# Reading a nanobody interface through its mutations

The target is a DUF2200 domain-containing protein.

Target sequence: MASASRRGPSGAPAHRPLNRASMDKKPRIFTMSFGSVYPLYVQKAAKKGRTKEEVDEIVAWLTGYSGAQLQRAIDAAVDFETFFAHAPRMNPNAGLITGVVCGVRVEDVADPLMQKIRYLDKLIDELAKGKKMASILRQ

Starting nanobody, numbered sequentially along the chain: EVQLVESGGGLVQPGGSLTLSCAASGFTSSSYDMAWYRQAPGKKRELVAYIFSDGMTYYMKSVKGRFTISRDNAKNSVYLQMNSLRAEDTAVYYCAANSSVTIPDYWGQGTLVTVSS

Structure prediction before any mutation:
């Protein structure tokens, strides 16, 4: 509360200036390669006995990317902004995704692109926690 | 105050080696996944190497077998050993502390690696 180095809406890290986000730029994740993060999702799932197929099914459910379309996006090194902008069909039930991942309640994320990224984070977190696919893929 | 401070960047010839270091302060890095990212001019920032809090590692395909990420929890530090460097490895290298694989909580300011004859 009394931190001289911090002021933000809510839930902000207590310490600055490690990150240069205050220079009024897009969040850095938006311009990072999706394909550089995707293998970490697969590895996180695999560590908990879940499969690459299940990860790809979650991505397809959320974004409409087929396995081949997903692989082409990875091979083309598209960034997160492009990946979601070119999603064949964002699932209309994405708004049913609620809850916390990484200290953030996904339904409370204001920026639409950040929210889509957090939706994916949340679904993969549920997979890694052993949730059944029928529960992950909201209906 | 939370800080990640990279060091060890510089100019190196193709085929050479460098060791990057990342000193964390203001938090216990062993509770986080730690990572090295890089950004070449005109390119997107991309993950290079990742070390999970339990010690499991992951590498991007182009660096696997050449780069090694390691951590020393007693020194609150993370390292990237880079061997067999190529011109395409030229980039600013950033240390990050991640509680999520998509959203780093903290970033360093970066250290420049230039691979050029």
């Amino acid at each position: 509360m009394a931190s001289a180095s911090r002021r933000g809406p809510s839930g902000a890290p207590a310490h600055r200036p490690l990150n240069r986000a205050s220079m009024d730029k897009k969040p850095r994740i938006f311009t990072m390669s999706f394909g550089s993060v995707y293998p970490l999702y697969v590895q996180k799932a695999a560590k908990k006995g879940r499969t690459k197929e299940e990860v790809d099914e979650i991505v397809a459910w959320l974004t409409g990317y087929s396995g081949a379309q997903l692989q082409r996006a990875i091979d083309a090194a598209v960034d997160f902004e492009t990946f979601f902008a070119h999603a064949p069909r964002m699932n209309p039930n994405a708004g049913l995704i609620t809850g916390v991942v990484c200290g953030v309640r996904v339904e409370d994320v204001a920026d639409p692109l950040m929210q889509k990224i957090r939706y994916l984070d949340k679904l993969i977190d549920e997979l890694a926690k052993g949730k059944k696919m029928a529960s992950i893929l909201r209906q | 105050e939370v800080q990640l401070v990279e060091s060890g960047g510089g100019l190196v010839q193709p085929g050479g080696s460098l060791t990057l270091s990342c000193a964390a302060s203001g938090f216990t890095s062993s509770s986080y996944d730690m990572a090295w990212y890089r950004q070449a001019p005109g390119k997107k920032r991309e993950l290079v190497a990742y070390i999970f809090s339990d010690g499991m590692t992951y590498y991007m395909k182009s660096v696997k077998g050449r780069f090694t990420i390691s951590r020393d929890n007693a020194k609150n530090s993370v390292y990237l050993q880079m061997n067999s460097l190529r011109a395409e490895d030229t980039a600013v290298y950033y240390c990050a502390a991640n509680s999520s694989v998509t959203i780093p909580d903290y970033w360093g300011q970066g250290t420049l690696v230039t691979v050029s004859s």

Every structure and binding outcome here is a prediction from a modeled interface, not a measurement.

## 1. What does D to P at position 54 do?

Result: The mutation is predicted to be harmful. In the starting binder, D54 in CDR2 forms a salt bridge with target K47, while the proline variant cannot be placed reliably on the target. Proline removes the negative charge and restricts the backbone, and either could explain the setback.

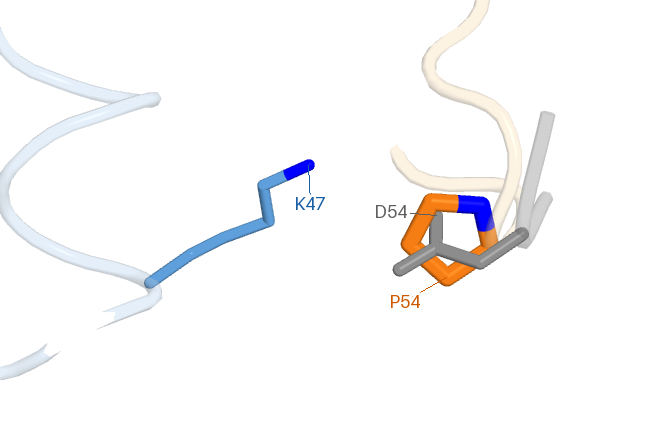
D to P at position 54 beside target K47, with the old side chain gray, the new one orange and the target blue. Dashes in these pictures mark polar contacts in a single prediction; the discussion ignores those that don't recur across predictions.

## 2. How do S to L at position 99 and T to K at position 102 fare together?

Result: This CDR3 pair is predicted to be harmful. Binder S99 only grazes target C102, but binder T102 rests against target V37, Y41 and D121 and hydrogen-bonds to that aspartate. The variant has no dependable binding pose. A long lysine may fit poorly where threonine sat, although the effects of the two mutations cannot be separated.

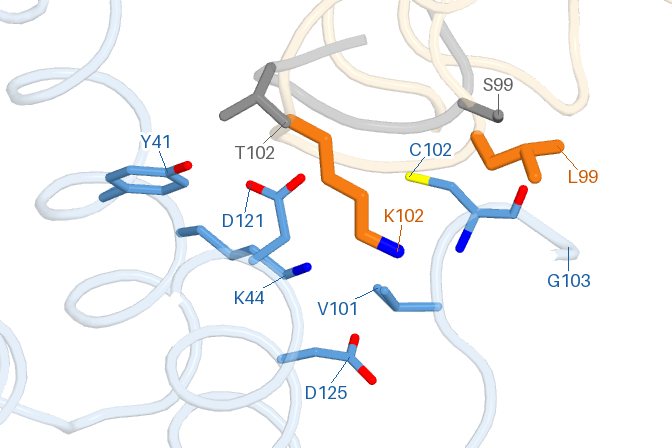
S to L at position 99 and T to K at position 102, with target residues including Y41, C102 and D121.

## 3. What happens with Y to L at position 50?

Result: The prediction is that it is harmful. Binder Y50 in CDR2 lies against target L40, and with leucine there the binder's placement becomes uncertain. Leucine is hydrophobic too, so the broad shape of the tyrosine ring may be what this spot needs.

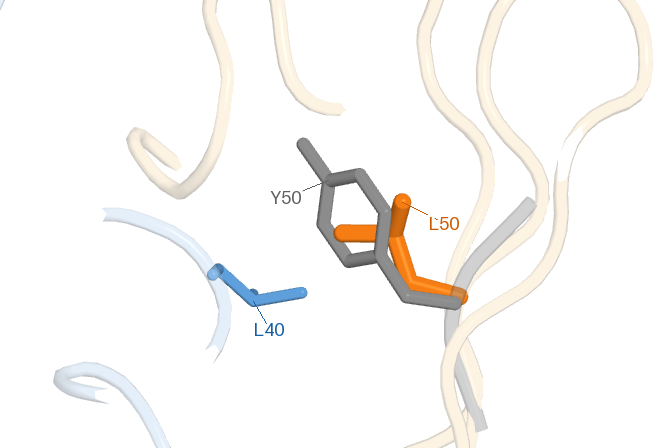
Y to L at position 50 near target L40, with the variant overlaid on the earlier pose.

## 4. What about Y to Q at position 58?

Result: This mutation is predicted to be harmless, leaving the design about level with the start. Binder Y58 in CDR2 touches target P39, L40 and Q43, whereas glutamine keeps only L40. The ring's wider reach apparently adds little. The starting nanobody remains the best design so far.

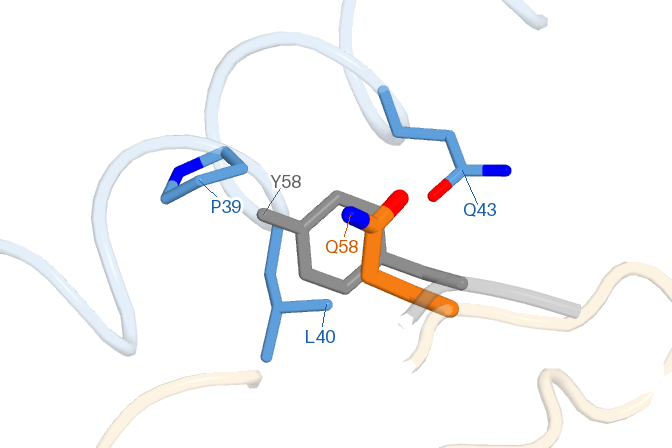
Y to Q at position 58, with target P39, L40 and Q43.

## 5. How does Y to E at position 58 compare?

Result: Glutamate is predicted to be helpful, and this variant becomes the best design so far. Binder E58 retains contact with target P39 and L40 but not Q43, and the binder settles differently. In CDR3, binder V101 now reaches target V37, binder T102 reaches target I117, and binder I103 reaches target C102. Meanwhile, binder S100 loses its hydrogen bond to target D121, and binder T102 leaves target Y41.

Since the similarly sized glutamine makes little difference, the negative charge may matter. No salt bridge appears at E58, however, so the benefit could come through the rearranged interface.

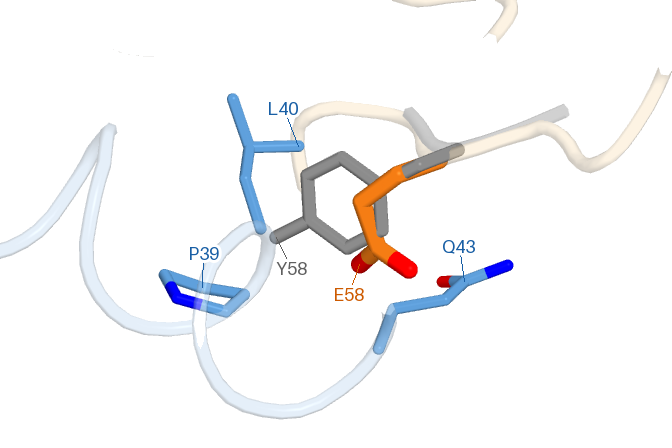
Y to E at position 58, with target P39, L40 and Q43.

## 6. What follows from Y to R at position 106?

Result: Added to the E58 design, arginine is predicted to be harmful. Neither side chain holds a consistent contact with the target at this CDR3 position. The binder changes its placement, but the contacts do not explain the outcome.

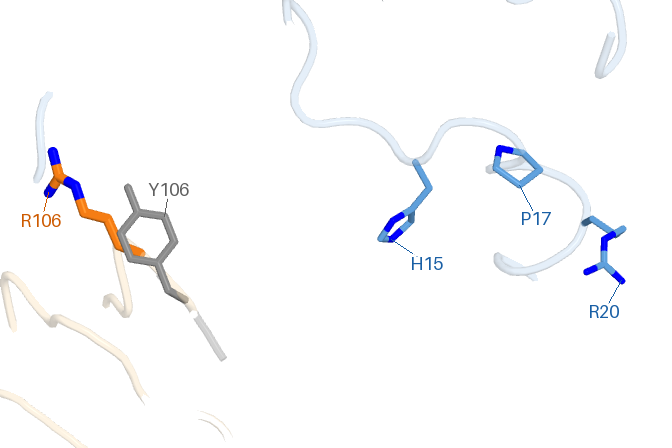
Y to R at position 106, with target H15, P17 and R20.

## 7. What is the effect of P to V at position 104?

Result: The mutation is predicted to be very helpful, and V104 joins E58 in the best design so far. The binder repositions, yet neither proline nor valine steadily touches the target, so direct contact offers no explanation. One possibility is that removing proline's backbone constraint lets CDR3 adopt a more suitable shape.

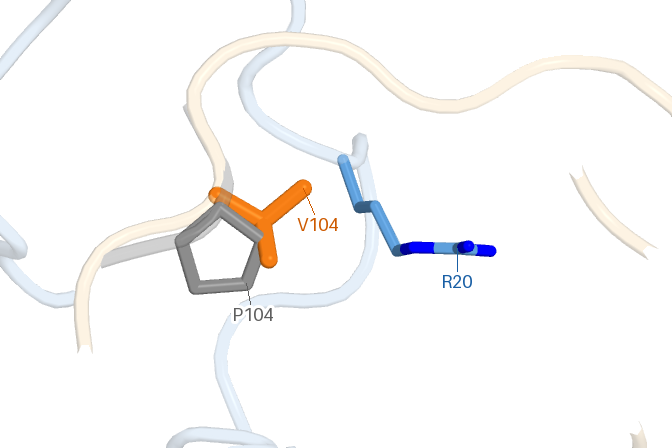
P to V at position 104, with target R20.

## 8. How does S to Y at position 99 fare?

Result: Against the design carrying E58 and V104, tyrosine is predicted to be harmful. Binder S99 lightly brushes target M1 and C102, while Y99 makes fuller contact with target R7 and C102 in an altered pose. Making room for the ring may pull the binder out of a more favorable arrangement, and serine stays.

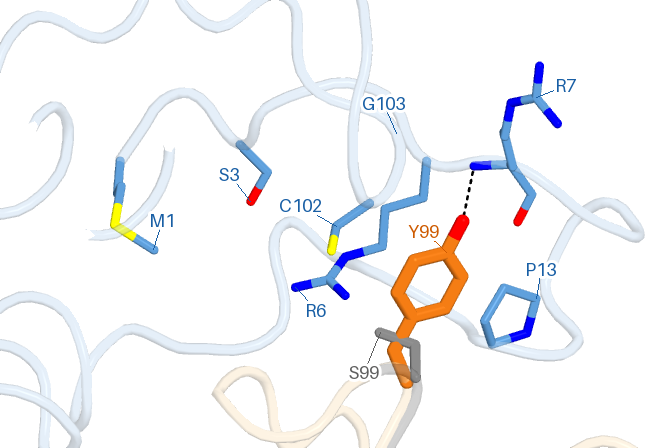
S to Y at position 99, with target residues including M1, R7 and C102.

## 9. What does M to D at position 56 change?

Result: This variant's mutation is predicted to be harmful. Binder M56 in CDR2 leans on target K47, and aspartate preserves that contact while adding a salt bridge. Binder F52 also reaches K47, but binder E58 loses a hydrogen bond to target Q43 that it makes in the best design so far.

The new charge pair may not repay that loss and the cost of stripping water from aspartate. A salt bridge has to be judged along with what changes around it.

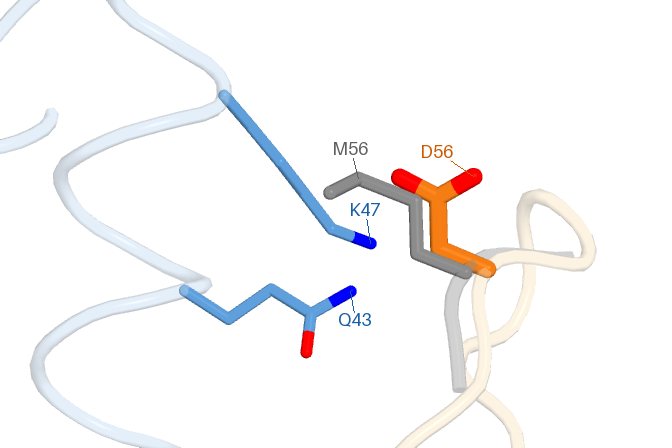
M to D at position 56, with target Q43 and K47.

## 10. What happens with Y to A at position 50?

Result: Alanine is predicted to be very harmful. It removes the binder ring that covers target L40, and no reliable pose emerges. Together with the leucine variant, this suggests that the position needs a large, flat side chain.

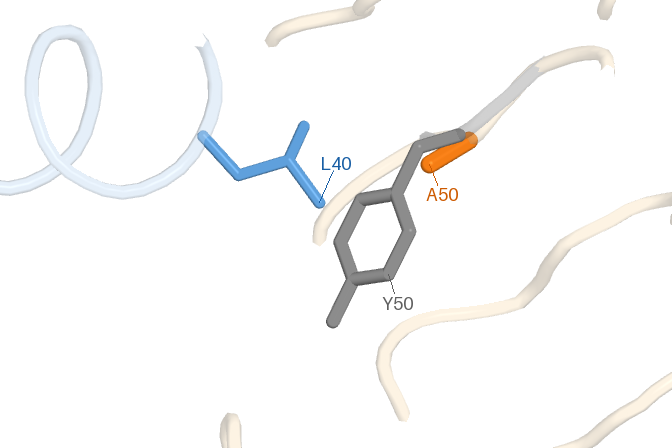
Y to A at position 50 near target L40, with the variant superimposed on the earlier pose.

## 11. What comes of S to D at position 100 with I to V at position 103?

Result: Together they are predicted to be helpful, and both are carried into the best design so far. Binder S100 only skims target C102, whereas D100 sits against it and forms a salt bridge with target K44. As the pose adjusts, binder position 103 trades isoleucine's contact with target R118 for valine's with target C102.

Pairing an acid with the target lysine is a plausible source of the gain, but neither mutation is tested alone, so the credit belongs to the pair.

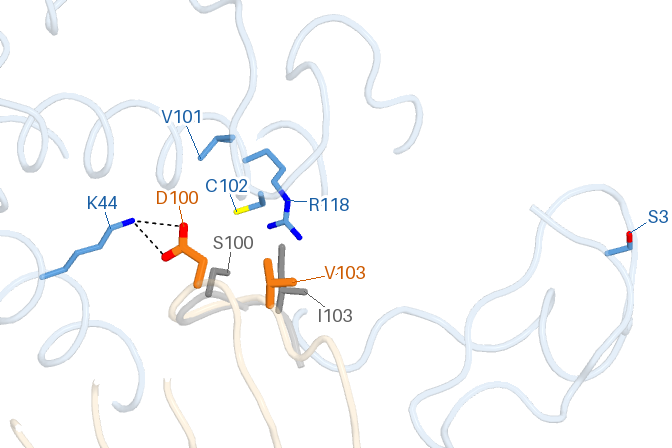
S to D at position 100 and I to V at position 103, with target residues including K44, C102 and R118.

## 12. How do Y to L at position 50 and V to W at position 101 combine?

Result: The combination is predicted to be very harmful. Beforehand, binder Y50 meets target L40, and binder V101 nestles among target V37, L40 and Y41. Afterward, the binder has no trustworthy placement. Tryptophan may be too bulky for this hydrophobic patch, but L50 is unfavorable by itself in the starting design, so tryptophan's share is unclear.

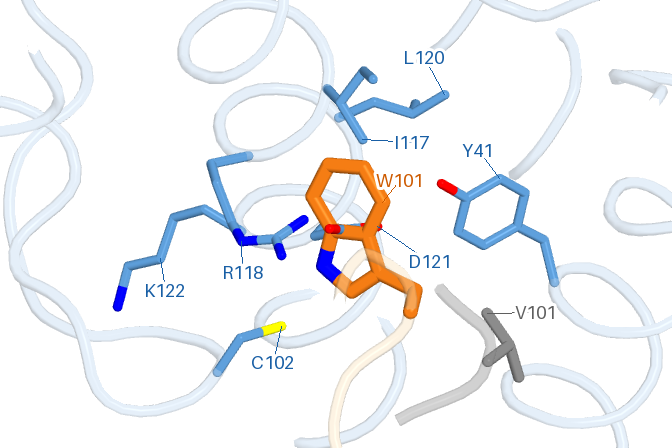
V to W at position 101, overlaid on the earlier pose, with target residues including Y41, I117 and D121.

## 13. What about F to W at position 52?

Result: The larger ring is predicted to be harmful. Binder F52 in CDR2 contacts target L40 and Q43, while tryptophan contacts Q43 and K47. In the framework, binder K44 gains contact with target D79, and binder L47 gains a backbone hydrogen bond to target S36. These additions seem not to make up for withdrawing a ring from the target's hydrophobic L40.

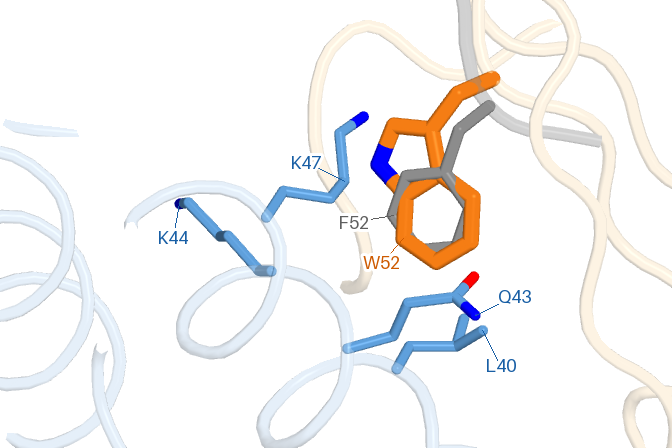
F to W at position 52, with target L40, Q43, K44 and K47.

## 14. How does F to R at position 52 compare?

Result: Arginine is predicted to be very harmful relative to the best design so far. Phenylalanine's contacts with target L40 and Q43 disappear, and R52 finds no lasting partner. The binder moves, separating its E58 from target Q43, its V101 from target V37, and its T102 from its snug fit against target D121.

As with tryptophan, losing L40 probably matters. A positive charge may also be unwelcome near target K44 and K47.

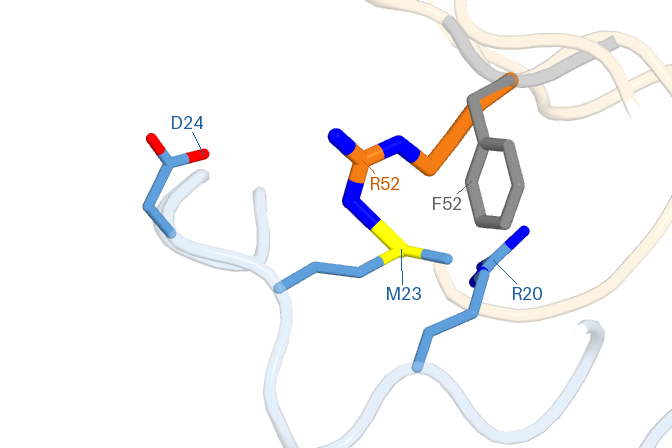
F to R at position 52, with the old binder overlaid on the new pose and target R20, M23 and D24 drawn.

## 15. What does T to V at position 102 do?

Result: This mutation is predicted to be very harmful. Binder T102 touches target I29, F80, I117 and D121, with a hydrogen bond to D121. Valine stays against I29 and D121 and picks up target Y41, but gives up F80, I117 and the hydrogen bond. Binder V101 also loses target V37.

Valine is nearly threonine's shape, with a methyl in place of the hydroxyl. That points to the hydrogen bond as a likely anchor for this part of CDR3.

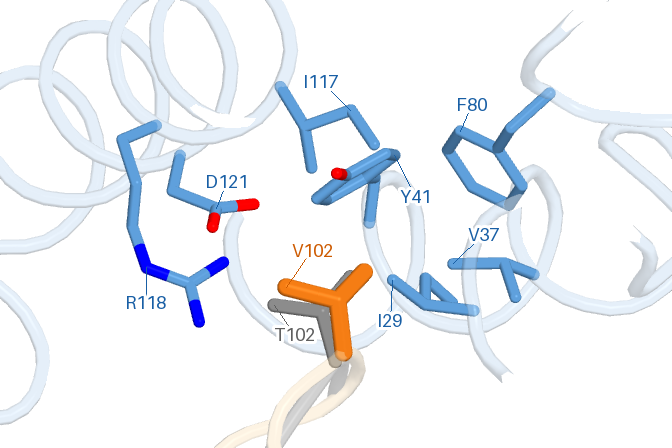
T to V at position 102, with target residues including I29, Y41, F80, I117 and D121.

## The best design overall

Variant 11 ranks highest, with a confidently modeled interface and predicted binding far better than the start. It carries Y to E at position 58, S to D at position 100, I to V at position 103 and P to V at position 104.

Final sequence: EVQLVESGGGLVQPGGSLTLSCAASGFTSSSYDMAWYRQAPGKKRELVAYIFSDGMTEYMKSVKGRFTISRDNAKNSVYLQMNSLRAEDTAVYYCAANSDVTVVDYWGQGTLVTVSS

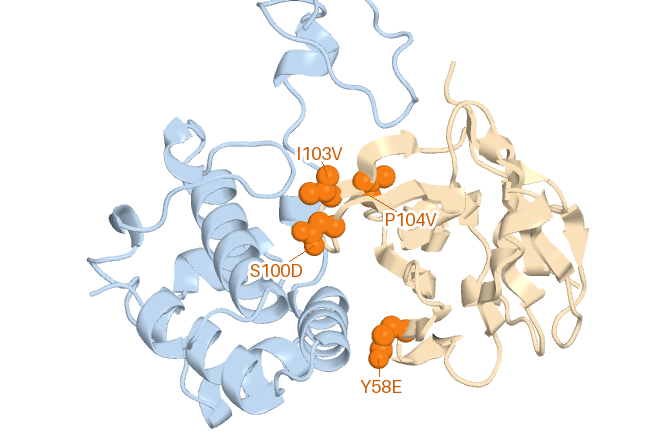
The final complex, with the target pale blue, the binder pale orange and the side chains that differ from the start as orange spheres.

## What this target wants from a binder

The predictions favor well-fitted hydrophobic cover for the target's helical patch at V37, L40 and Y41. The binder's aromatic Y50 and F52 both meet L40, while its compact V101 spans the patch. Next door, binder position 102 appears to need a small side chain with a hydroxyl for target D121. Binder framework residues Y37 and W107 extend the interface to target M32, though no variant tests them.

Around this center, the favored design places acids at particular sites: binder D54 pairs with target K47, binder D100 pairs with target K44, and binder E58 hydrogen-bonds to target Q43. In CDR3, the predictions support D100 and V103 as a pair, and strongly prefer valine to proline at position 104 despite its lack of steady contact.

They argue against shrinking binder Y50, replacing F52 with tryptophan or arginine, and removing the hydroxyl of T102. Proline at 54, aspartate at 56, tyrosine at 99 and arginine at 106 are also disfavored. Some of these mutations add contacts, so the predictions favor judging each side chain by the fit of the whole interface.